# Side-chain swaps in a minibinder against a PEP-utilising enzyme mobile domain-containing protein

Target sequence: MSTKILQGLGVSAGVATGSIRQVKGAEDGARFKEGEILVTKITDPTMVIMMNKAAGIVCDIGGMTSHPSIISRELGIPCIVNAKEATIKLKDGQTVSINGTTGEIFLD

Starting binder, 94 residues: MTEEERRLAREVAEELLREARREAEEEGLADHPYPAKITLLPYPRSRDGRPRLAVNAEVANPADPDDPDDFDDAIQVTYILDPDEVRARAARLR

Computed backbone of the complex, before any changes:
Amino acid sequence: MSTKILQGLGVSAGVATGSIRQVKGAEDGARFKEGEILVTKITDPTMVIMMNKAAGIVCDIGGMTSHPSIISRELGIPCIVNAKEATIKLKDGQTVSINGTTGEIFLD
Amino acid sequence: MTEEERRLAREVAEELLREARREAEEEGLADHPYPAKITLLPYPRSRDGRPRLAVNAEVANPADPDDPDDFDDAIQVTYILDPDEVRARAARLR
């Protein structure tokens, strides 16, 4: 049974389920695995290779014109921004489901 | 991309930075002495064999003034542009 644990702004449609990987910057790319859910404060252009491997992207901050919003739509990857506390509440290895249309994040 | 196209992309990025600053001001972030940032990097996916550029302008509210990567909030404005789009946007700035 899934429990909704966070709400943000859905900026790239779709549903994704995967393991959380917290990322602080491009240097984390070697540790980031295909199909993980990328969780970070906000993304920037140095992270695009990691973003391309993600099943989903969740950022604490951001709006419709932010890097994560623009790039996730270009890549076709579900994305939530403005989730506020994702980097605090979501821990590496947890399995979550995200809905990039509604902005909902569920802990599985 | 040519050297001229990269110069025009920086002009576009500077306009996007002004846009990010306006948005930050509306949200109460604007009075920080900390720098805004422009990032221009190749976008790794081409479209129809055409190279593209990620153009990102950012204003950040640092959590630690001595650590530019540790911030509480940021406003970003981002486009992915090919050379024709760079030229078109730069032309509108003149």
């Amino acid at each position: 049974m899934s429990t909704k644990i966070l709400q943000g702004l859905g900026v790239s449609a779709g549903v994704a389920t995967g393991s959380i990987r917290q990322v602080k910057g491009a240097e984390d790319g070697a540790r980031f695995k295909e199909g993980e859910i990328l969780v970070t404060k906000i993304t920037d252009p140095t992270m695009v290779i990691m973003m391309n491997k993600a099943a989903g992207i969740v950022c604490d901050i951001g709006g419709m014109t932010s890097h994560p919003s623009i790039i996730s739509r270009e890549l076709g990857i579900p994305c939530i921004v403005n989730a506020k506390e994702a980097t605090i509440k979501l821990k590496d290895g947890q399995t979550v489901s995200i809905n990039g249309t509604t902005g909902e994040i569920f802990l599985d | 991309m040519t050297e001229e196209e990269r110069r025009l992309a920086r002009e576009v990025a500077e306009e996007l930075l002004r846009e990010a600053r306006r948005e930050a001001e509306e949200e109460g972030l604007a009075d920080h002495p900390y720098p805004a940032k422009i990032t221009l990097l190749p976008y790794p996916r081409s479209r129809d064999g055409r190279p593209r550029l990620a153009v990102n302008a950012e204003v950040a509210n640092p959590a630690d003034p001595d650590d530019p990567d540790d911030f509480d909030d940021a406003i970003q404005v981002t486009y992915i542009l090919d050379p024709d789009e760079v030229r078109a946007r730069a032309a509108r700035l003149r």

The site on this PEP-utilising enzyme mobile domain-containing protein spans loops and helices. Target Pro45, Val48, Ile70, Ile71 and Leu75 offer nonpolar surface, Asn52 and Glu74 offer polar side chains, and Thr43, Thr65 and His67 expose backbone groups for hydrogen bonding. The binder meets the site with three strands and nearby loops, its third strand pairing with the backbone of target Thr65.

All structures and binding effects described here are computed predictions, not laboratory measurements. Swaps always refer to the binder, and each mutant is built on and compared with the best design so far.

## 1. p.Leu8Arg and p.Ala60Val

The computed result for p.Leu8Arg with p.Ala60Val is much weaker binding. Neither binder Leu8, in the first helix, nor Ala60, in the second strand, makes a lasting target contact, yet the mutant cannot be placed reliably. The contacts do not explain this, although a disturbed fold might. The starting design is retained.

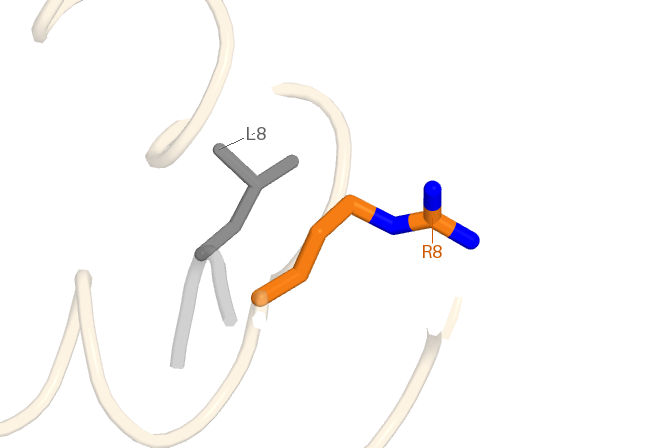
The p.Leu8Arg swap, with the old side chain gray and the new one orange; target residues, blue in other close-ups, are too distant to appear. Only one of the repeated predictions is pictured each time, with dashes for its possible hydrogen bonds; only those that persist from model to model count as bonds in the text.

## 2. p.Ala74Thr and p.Thr78Ser

With p.Ala74Thr and p.Thr78Ser in place, the target is predicted to be engaged far less well. Binder Ala74 only grazes target Ile61, whereas binder Thr78 hydrogen-bonds to the backbone of target Thr65 and His67 and rests against His67 and Ile70. Serine lacks threonine's methyl group, which may matter for that fit, but the mutant's position is uncertain. Neither swap is kept.

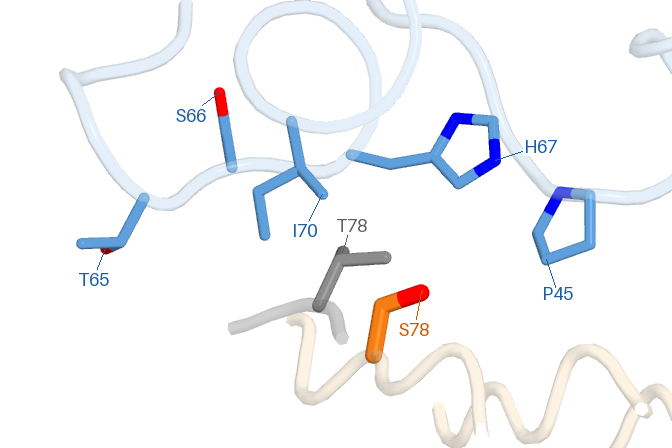
The p.Thr78Ser swap beside target Thr65, His67 and Ile70.

## 3. p.Pro44Leu and p.Ile80Trp

Together, p.Pro44Leu and p.Ile80Trp are expected to make a much looser binder. Beforehand, binder Pro44 touches target Val48, and binder Ile80 lies against target Ile70, Ile71 and Glu74. No dependable complex emerges afterwards. Tryptophan may be too bulky here, or the loop may need proline's rigidity. Both swaps are dropped.

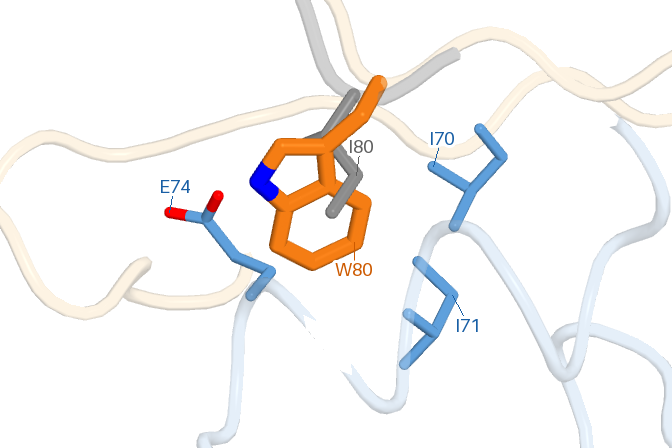
The p.Ile80Trp swap facing target Ile70, Ile71 and Glu74.

## 4. p.Phe71Ala and p.Gln76Thr

With p.Phe71Ala and p.Gln76Thr, predicted binding falls sharply. Binder Phe71, in a loop, contacts target Lys41. Binder Gln76, in the third strand, fits against target Ile42, Ser66 and His67 and hydrogen-bonds to the backbone of Thr43 and His67. Threonine is probably too short to do the same. The mutant lacks a reliable binding mode and is discarded.

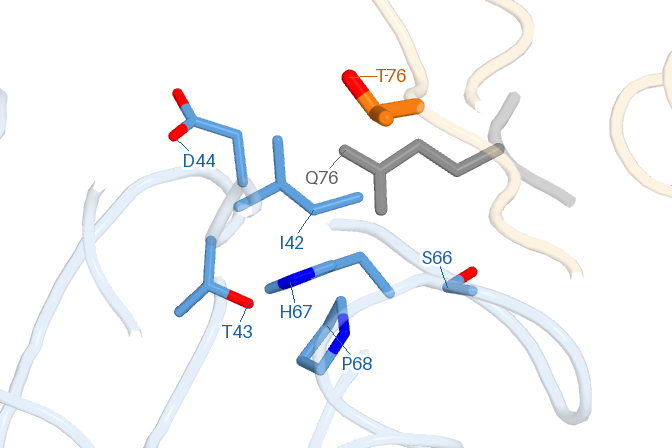
The p.Gln76Thr swap among target Ile42, Thr43, Ser66 and His67.

## 5. p.Arg47Lys and p.Gln76Lys

Were the binder to take on p.Arg47Lys and p.Gln76Lys, the expected result would be a large loss of binding. Binder loop residue Arg47 only brushes target Glu74, making position 76 the likelier cause: lysine adds charge and, unlike glutamine, cannot accept a side-chain hydrogen bond. The new contacts are unresolved, and the starting design stands.

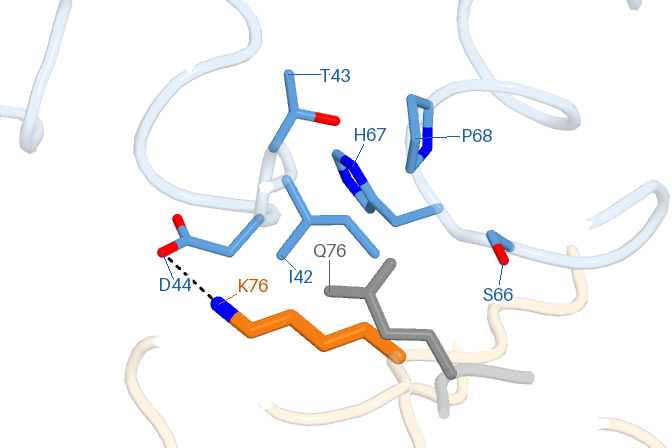
The p.Gln76Lys swap near target Thr43, Ser66 and His67.

## 6. p.Val77Phe and p.Thr78Asn

Following p.Val77Phe and p.Thr78Asn, the modelled complex shows severely impaired binding. Binder Val77 has only marginal contact with target Thr65, while binder Thr78 pairs with it directly. Removing adjacent β-branched residues, which favor extended backbone, may unsettle the third strand. No trustworthy placement is available to check this, and the pair is rejected.

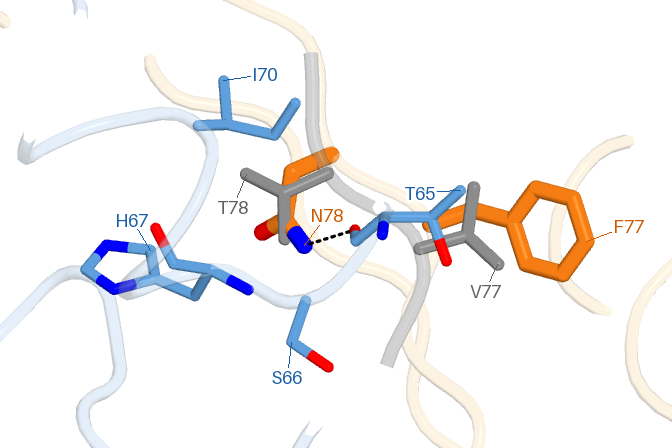
The p.Val77Phe and p.Thr78Asn swaps alongside target Thr65, Ser66, His67 and Ile70.

## 7. p.Leu41Tyr and p.Tyr43Val

Weaker binding is computed for p.Leu41Tyr with p.Tyr43Val. In the binder's first strand, Tyr41 keeps target Pro45, trades Thr46 for Val48 and hydrogen-bonds to His67. In the following loop, binder Tyr43 spans target Val48, Ile71 and Glu74, but valine reaches only Glu74. Binder Ala54 also loses target Pro45, and binder Gln76 its backbone bond to target Thr65. These losses seem to outweigh the gains, and neither swap is kept.

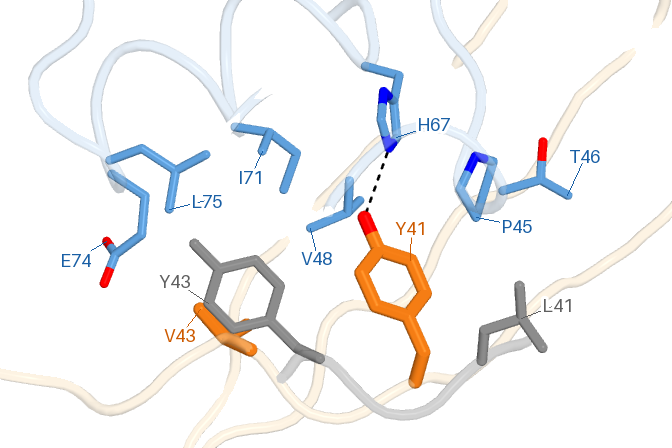
The p.Leu41Tyr and p.Tyr43Val swaps with target Pro45, Val48, His67, Ile71 and Glu74.

## 8. p.Pro33Gly and p.Ala54Ile

With p.Pro33Gly and p.Ala54Ile in place, the target is predicted to be engaged far better. Binder Ala54, in the second strand, reaches only target Pro45, whereas isoleucine also covers Val48 and Ile71. Binder Tyr43 gains target Leu75, although binder Gln76 loses its backbone bond to target Thr65. Filling this nonpolar space probably explains the gain, since binder loop position 33 has no persistent target contact either way, but the swaps are not tested separately. Both are carried forward.

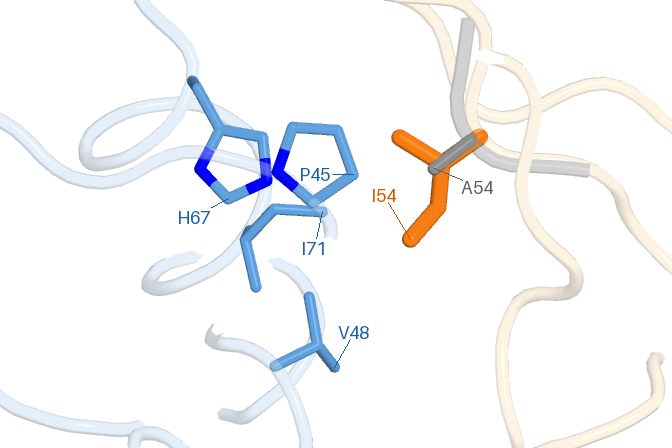
The p.Ala54Ile swap opposite target Pro45, Val48, His67 and Ile71.

## 9. p.Ala74Tyr and p.Thr78Phe

The pair p.Ala74Tyr and p.Thr78Phe is expected to loosen binding greatly. Both put rings on the binder's third strand, where Ala74 skims target Ile61 and threonine sits against target His67 and Ile70. Phenylalanine has no hydroxyl for the His67 backbone and may crowd the paired chains. The mutant has no well-defined placement and is set aside.

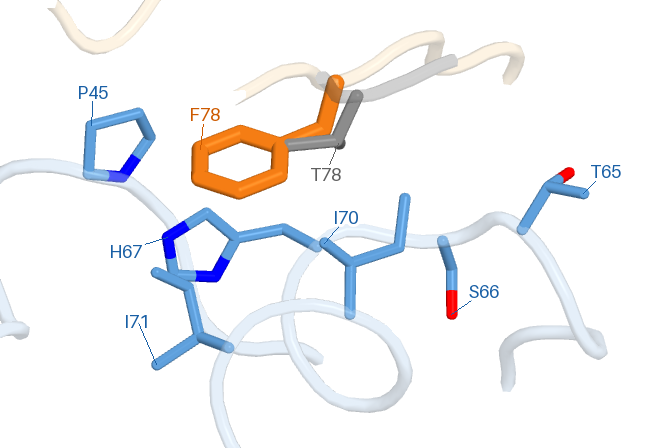
The p.Thr78Phe swap beside target Thr65, His67, Ile70 and Ile71.

## 10. p.Asn56Arg and p.Phe71Thr

With p.Asn56Arg and p.Phe71Thr, modelled binding drops steeply. In the best design so far, second-strand Asn56 touches target Pro45, while binder Phe71 contacts target Lys41, Ile42 and Ile61 and bonds to Lys41 through its backbone. A long, charged arginine may fit poorly, or threonine may cover too little surface. The mutant's geometry is too uncertain to tell, and both swaps are dropped.

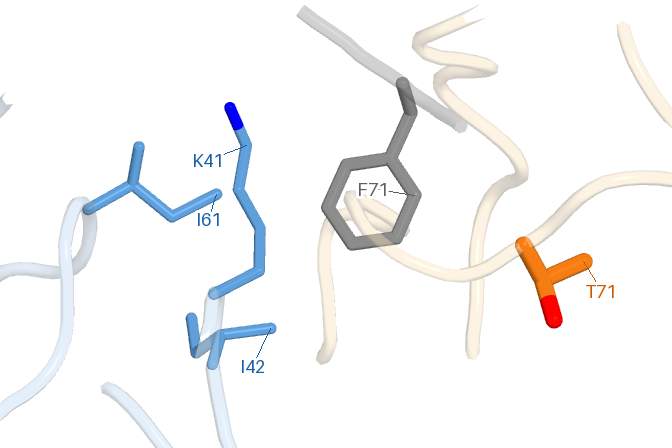
The p.Phe71Thr swap, superimposed on the earlier design's pose, with target Lys41, Ile42 and Ile61.

## 11. p.Phe71Tyr and p.Gln76Leu

Adopting p.Phe71Tyr and p.Gln76Leu would bring a large predicted loss of binding. Tyrosine preserves the ring that faces target Lys41, Ile42 and Ile61, but leucine cannot reproduce glutamine's hydrogen bonds to the backbone of target Thr43 and His67. That is the more plausible cause, though no reliable complex confirms it. Neither swap is retained.

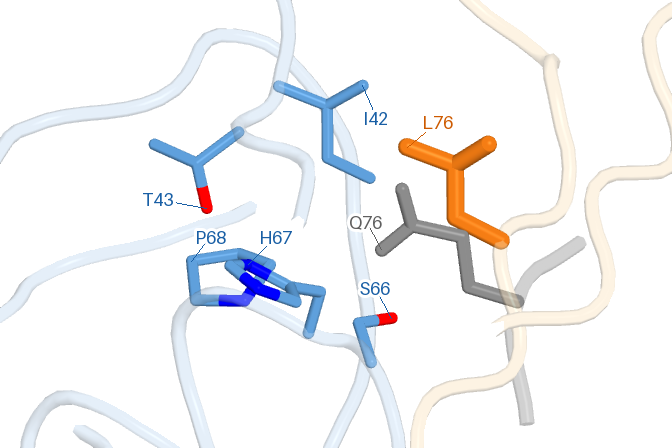
The p.Gln76Leu swap, overlaid on the earlier design's pose, with target Ile42, Thr43, Ser66 and His67.

## 12. p.Asn56Met and p.Gln76Glu

Following p.Asn56Met and p.Gln76Glu, the computed complex shows greatly impaired binding. Methionine replaces a polar neighbor of target Pro45. Glutamate keeps glutamine's shape but is charged and cannot donate a hydrogen bond, which may ill suit the target backbone around Thr43. The mutant's orientation is unresolved, and it is discarded.

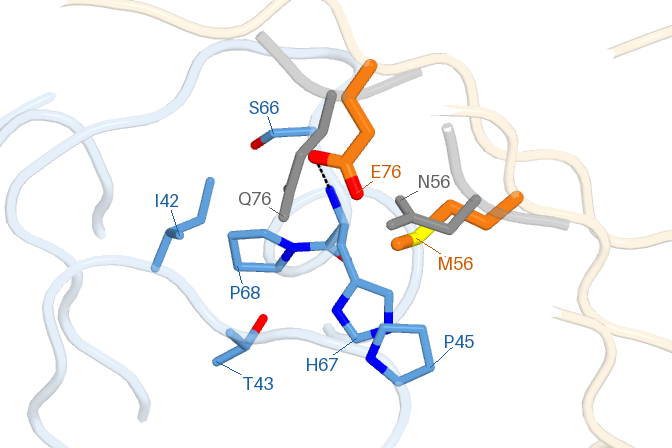
The p.Asn56Met and p.Gln76Glu swaps near target Thr43, Pro45, Ser66 and His67.

## 13. p.Tyr43Leu and p.Gln76Glu

Much weaker binding is computed for p.Tyr43Leu with p.Gln76Glu. Binder Glu76 keeps target Ser66 and His67, including the bond to the His67 backbone, but loses Ile42 and the bond to Thr43, consistent with a missing donor. Binder Leu43 retains target Glu74 while releasing Ile71 and Leu75. Binder Arg45 gains target Leu75, but binder Leu41 leaves target Thr46, and binder Arg52 loses its salt bridge to target Glu74. Either swap may contribute, and neither is kept.

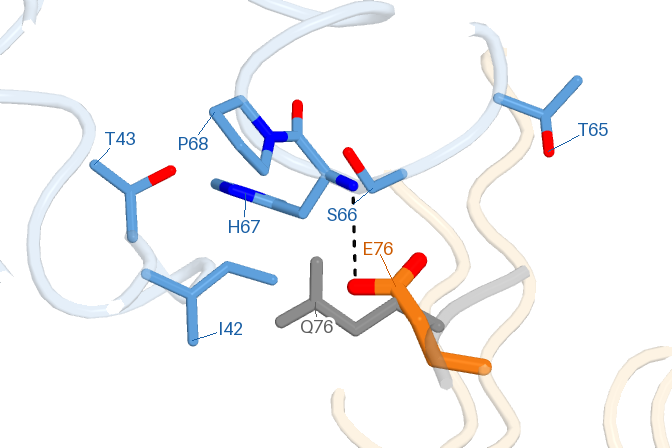
The p.Gln76Glu swap among target Ile42, Thr43, Ser66 and His67.

## 14. p.Arg45Tyr and p.Phe71Leu

With p.Arg45Tyr and p.Phe71Leu in place, the target is predicted to be engaged better. Binder loop residue Arg45 offers only a hydrogen bond to target Asn52; tyrosine makes one too, while lying against Val48, Asn52 and Leu75. Binder Leu71 merely skims the surface that phenylalanine covers. Binder Gln76 regains its backbone bond to target Thr65, and binder Tyr43 gives up target Leu75. The new ring's nonpolar coverage plausibly outweighs the losses. Both swaps are carried forward.

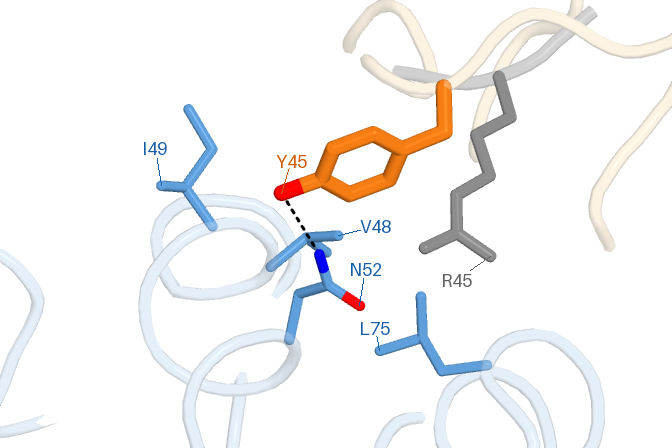
The p.Arg45Tyr swap facing target Val48, Ile49, Asn52 and Leu75.

## 15. p.Arg6Leu and p.His32Asp

Together, p.Arg6Leu and p.His32Asp are expected to leave the binder neither appreciably tighter nor looser. Binder positions 6, in the first helix, and 32, in a loop, make no sustained target contact before or after, which fits this result. The best design so far is unchanged.

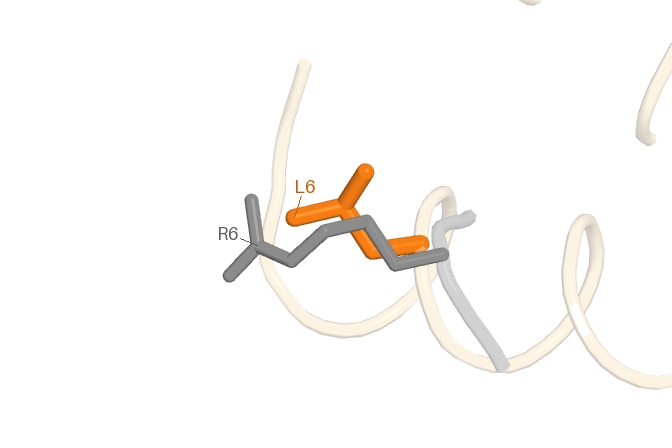
The p.Arg6Leu swap, with no target residue near enough to show.

## 16. p.Asn56Met and p.Leu71Pro

With p.Asn56Met and p.Leu71Pro, predicted binding stays roughly level. Binder Met56 keeps target Pro45 and adds His67, but binder Gln76 stops resting against that histidine, suggesting an exchange with no net gain. Proline, like leucine, only brushes target Lys41, Ile42 and Ile61. A new salt bridge from binder Asp67 to target Lys24 brings no evident benefit. The swaps are not adopted.

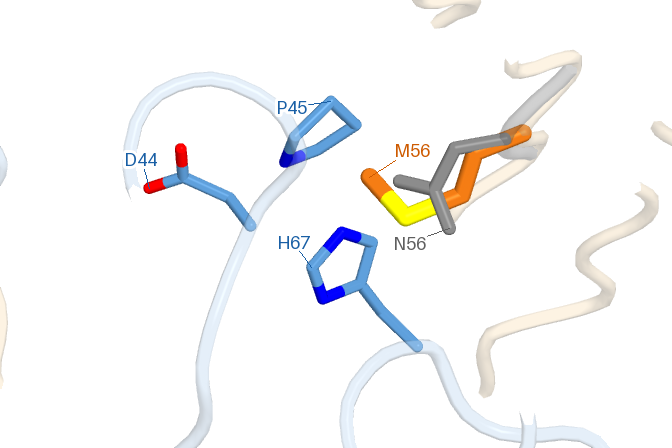
The p.Asn56Met swap beside target Asp44, Pro45 and His67.

## 17. p.Tyr45Arg and p.Asn56Met

Were the binder to take on p.Tyr45Arg and p.Asn56Met, a loss of binding would be expected. Binder Arg45 gives up target Val48 and Leu75 and scarcely reaches Asn52. Binder Met56 again meets target His67 at the expense of binder Gln76. Because methionine is tolerated in mutant 16, the missing tyrosine is the likelier cause. The mutant is rejected.

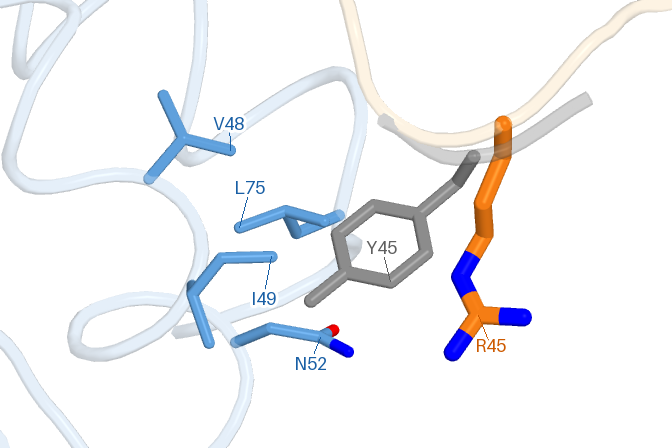
The p.Tyr45Arg swap near target Val48, Asn52 and Leu75.

## 18. p.Tyr45Ile and p.Gln76Met

Following p.Tyr45Ile and p.Gln76Met, the modelled complex shows impaired binding. Binder Ile45 touches only target Asn52, without a hydrogen bond. Binder Met76 still fits against target Ile42, Ser66 and His67 and keeps its backbone bond to Thr65, but the bonds to Thr43 and His67 disappear. Nonpolar bulk apparently cannot replace both polar side chains, and neither swap is kept.

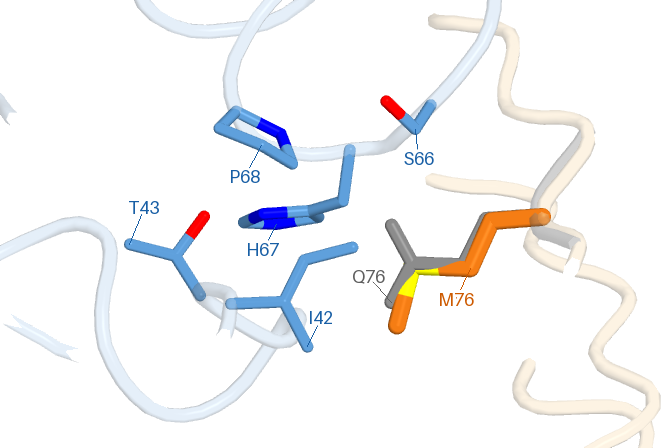
The p.Gln76Met swap among target Ile42, Thr43, Ser66 and His67.

## 19. p.Leu41Ala and p.Asn61Arg

Essentially unaltered binding is computed for p.Leu41Ala with p.Asn61Arg. Binder Leu41 covers target Pro45 and Thr46, whereas alanine hardly reaches Pro45. Binder position 61, in the second strand, has no stable target contact in either form. Leucine's contribution therefore appears small, perhaps because other residues also cover target Pro45. The swaps are not carried forward.

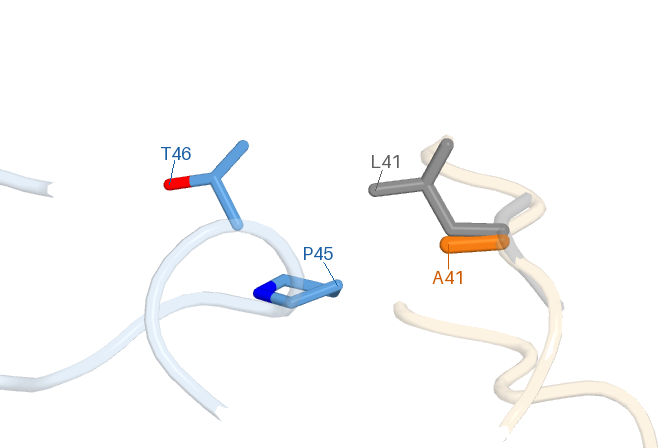
The p.Leu41Ala swap beside target Pro45 and Thr46.

## The resulting design and what the target favors

The overall best is mutant 14, which carries p.Pro33Gly, p.Arg45Tyr, p.Ala54Ile and p.Phe71Leu. It is predicted to bind far better than the starting design, through a confidently modelled interface.

Final sequence: MTEEERRLAREVAEELLREARREAEEEGLADHGYPAKITLLPYPYSRDGRPRLIVNAEVANPADPDDPDDLDDAIQVTYILDPDEVRARAARLR

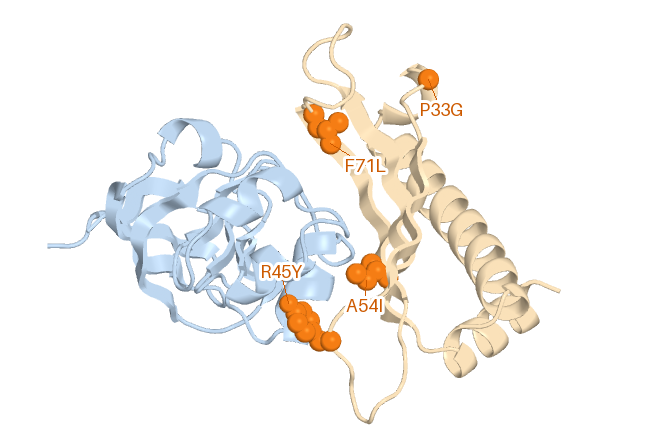
The final complex, with the target pale blue, the binder pale orange and side chains that differ from the start as orange spheres.

Because swaps come in pairs, preferences at single positions remain inferences. On the binder's third strand, the predictions favor an amide that bonds to target backbone (Gln76), a small β-branched hydroxyl residue (Thr78) and a moderately sized aliphatic one (Ile80). They favor isoleucine at binder position 54, filling the space by target Pro45 and Ile71, and tyrosines at 43 and 45 over target Val48, the latter also covering Leu75 and hydrogen-bonding to Asn52. Binder Arg47 and Arg52 complement target Glu74 with salt bridges.

Binder positions 41, 56 and 71 tolerate some substitutions, though not evidently all. The predictions argue against charged, shorter or nonpolar replacements for binder Gln76, large rings at 78 or 80, and smaller aliphatic residues in place of the loop tyrosines. Even swaps away from the interface call for care, as they can carry a large predicted cost.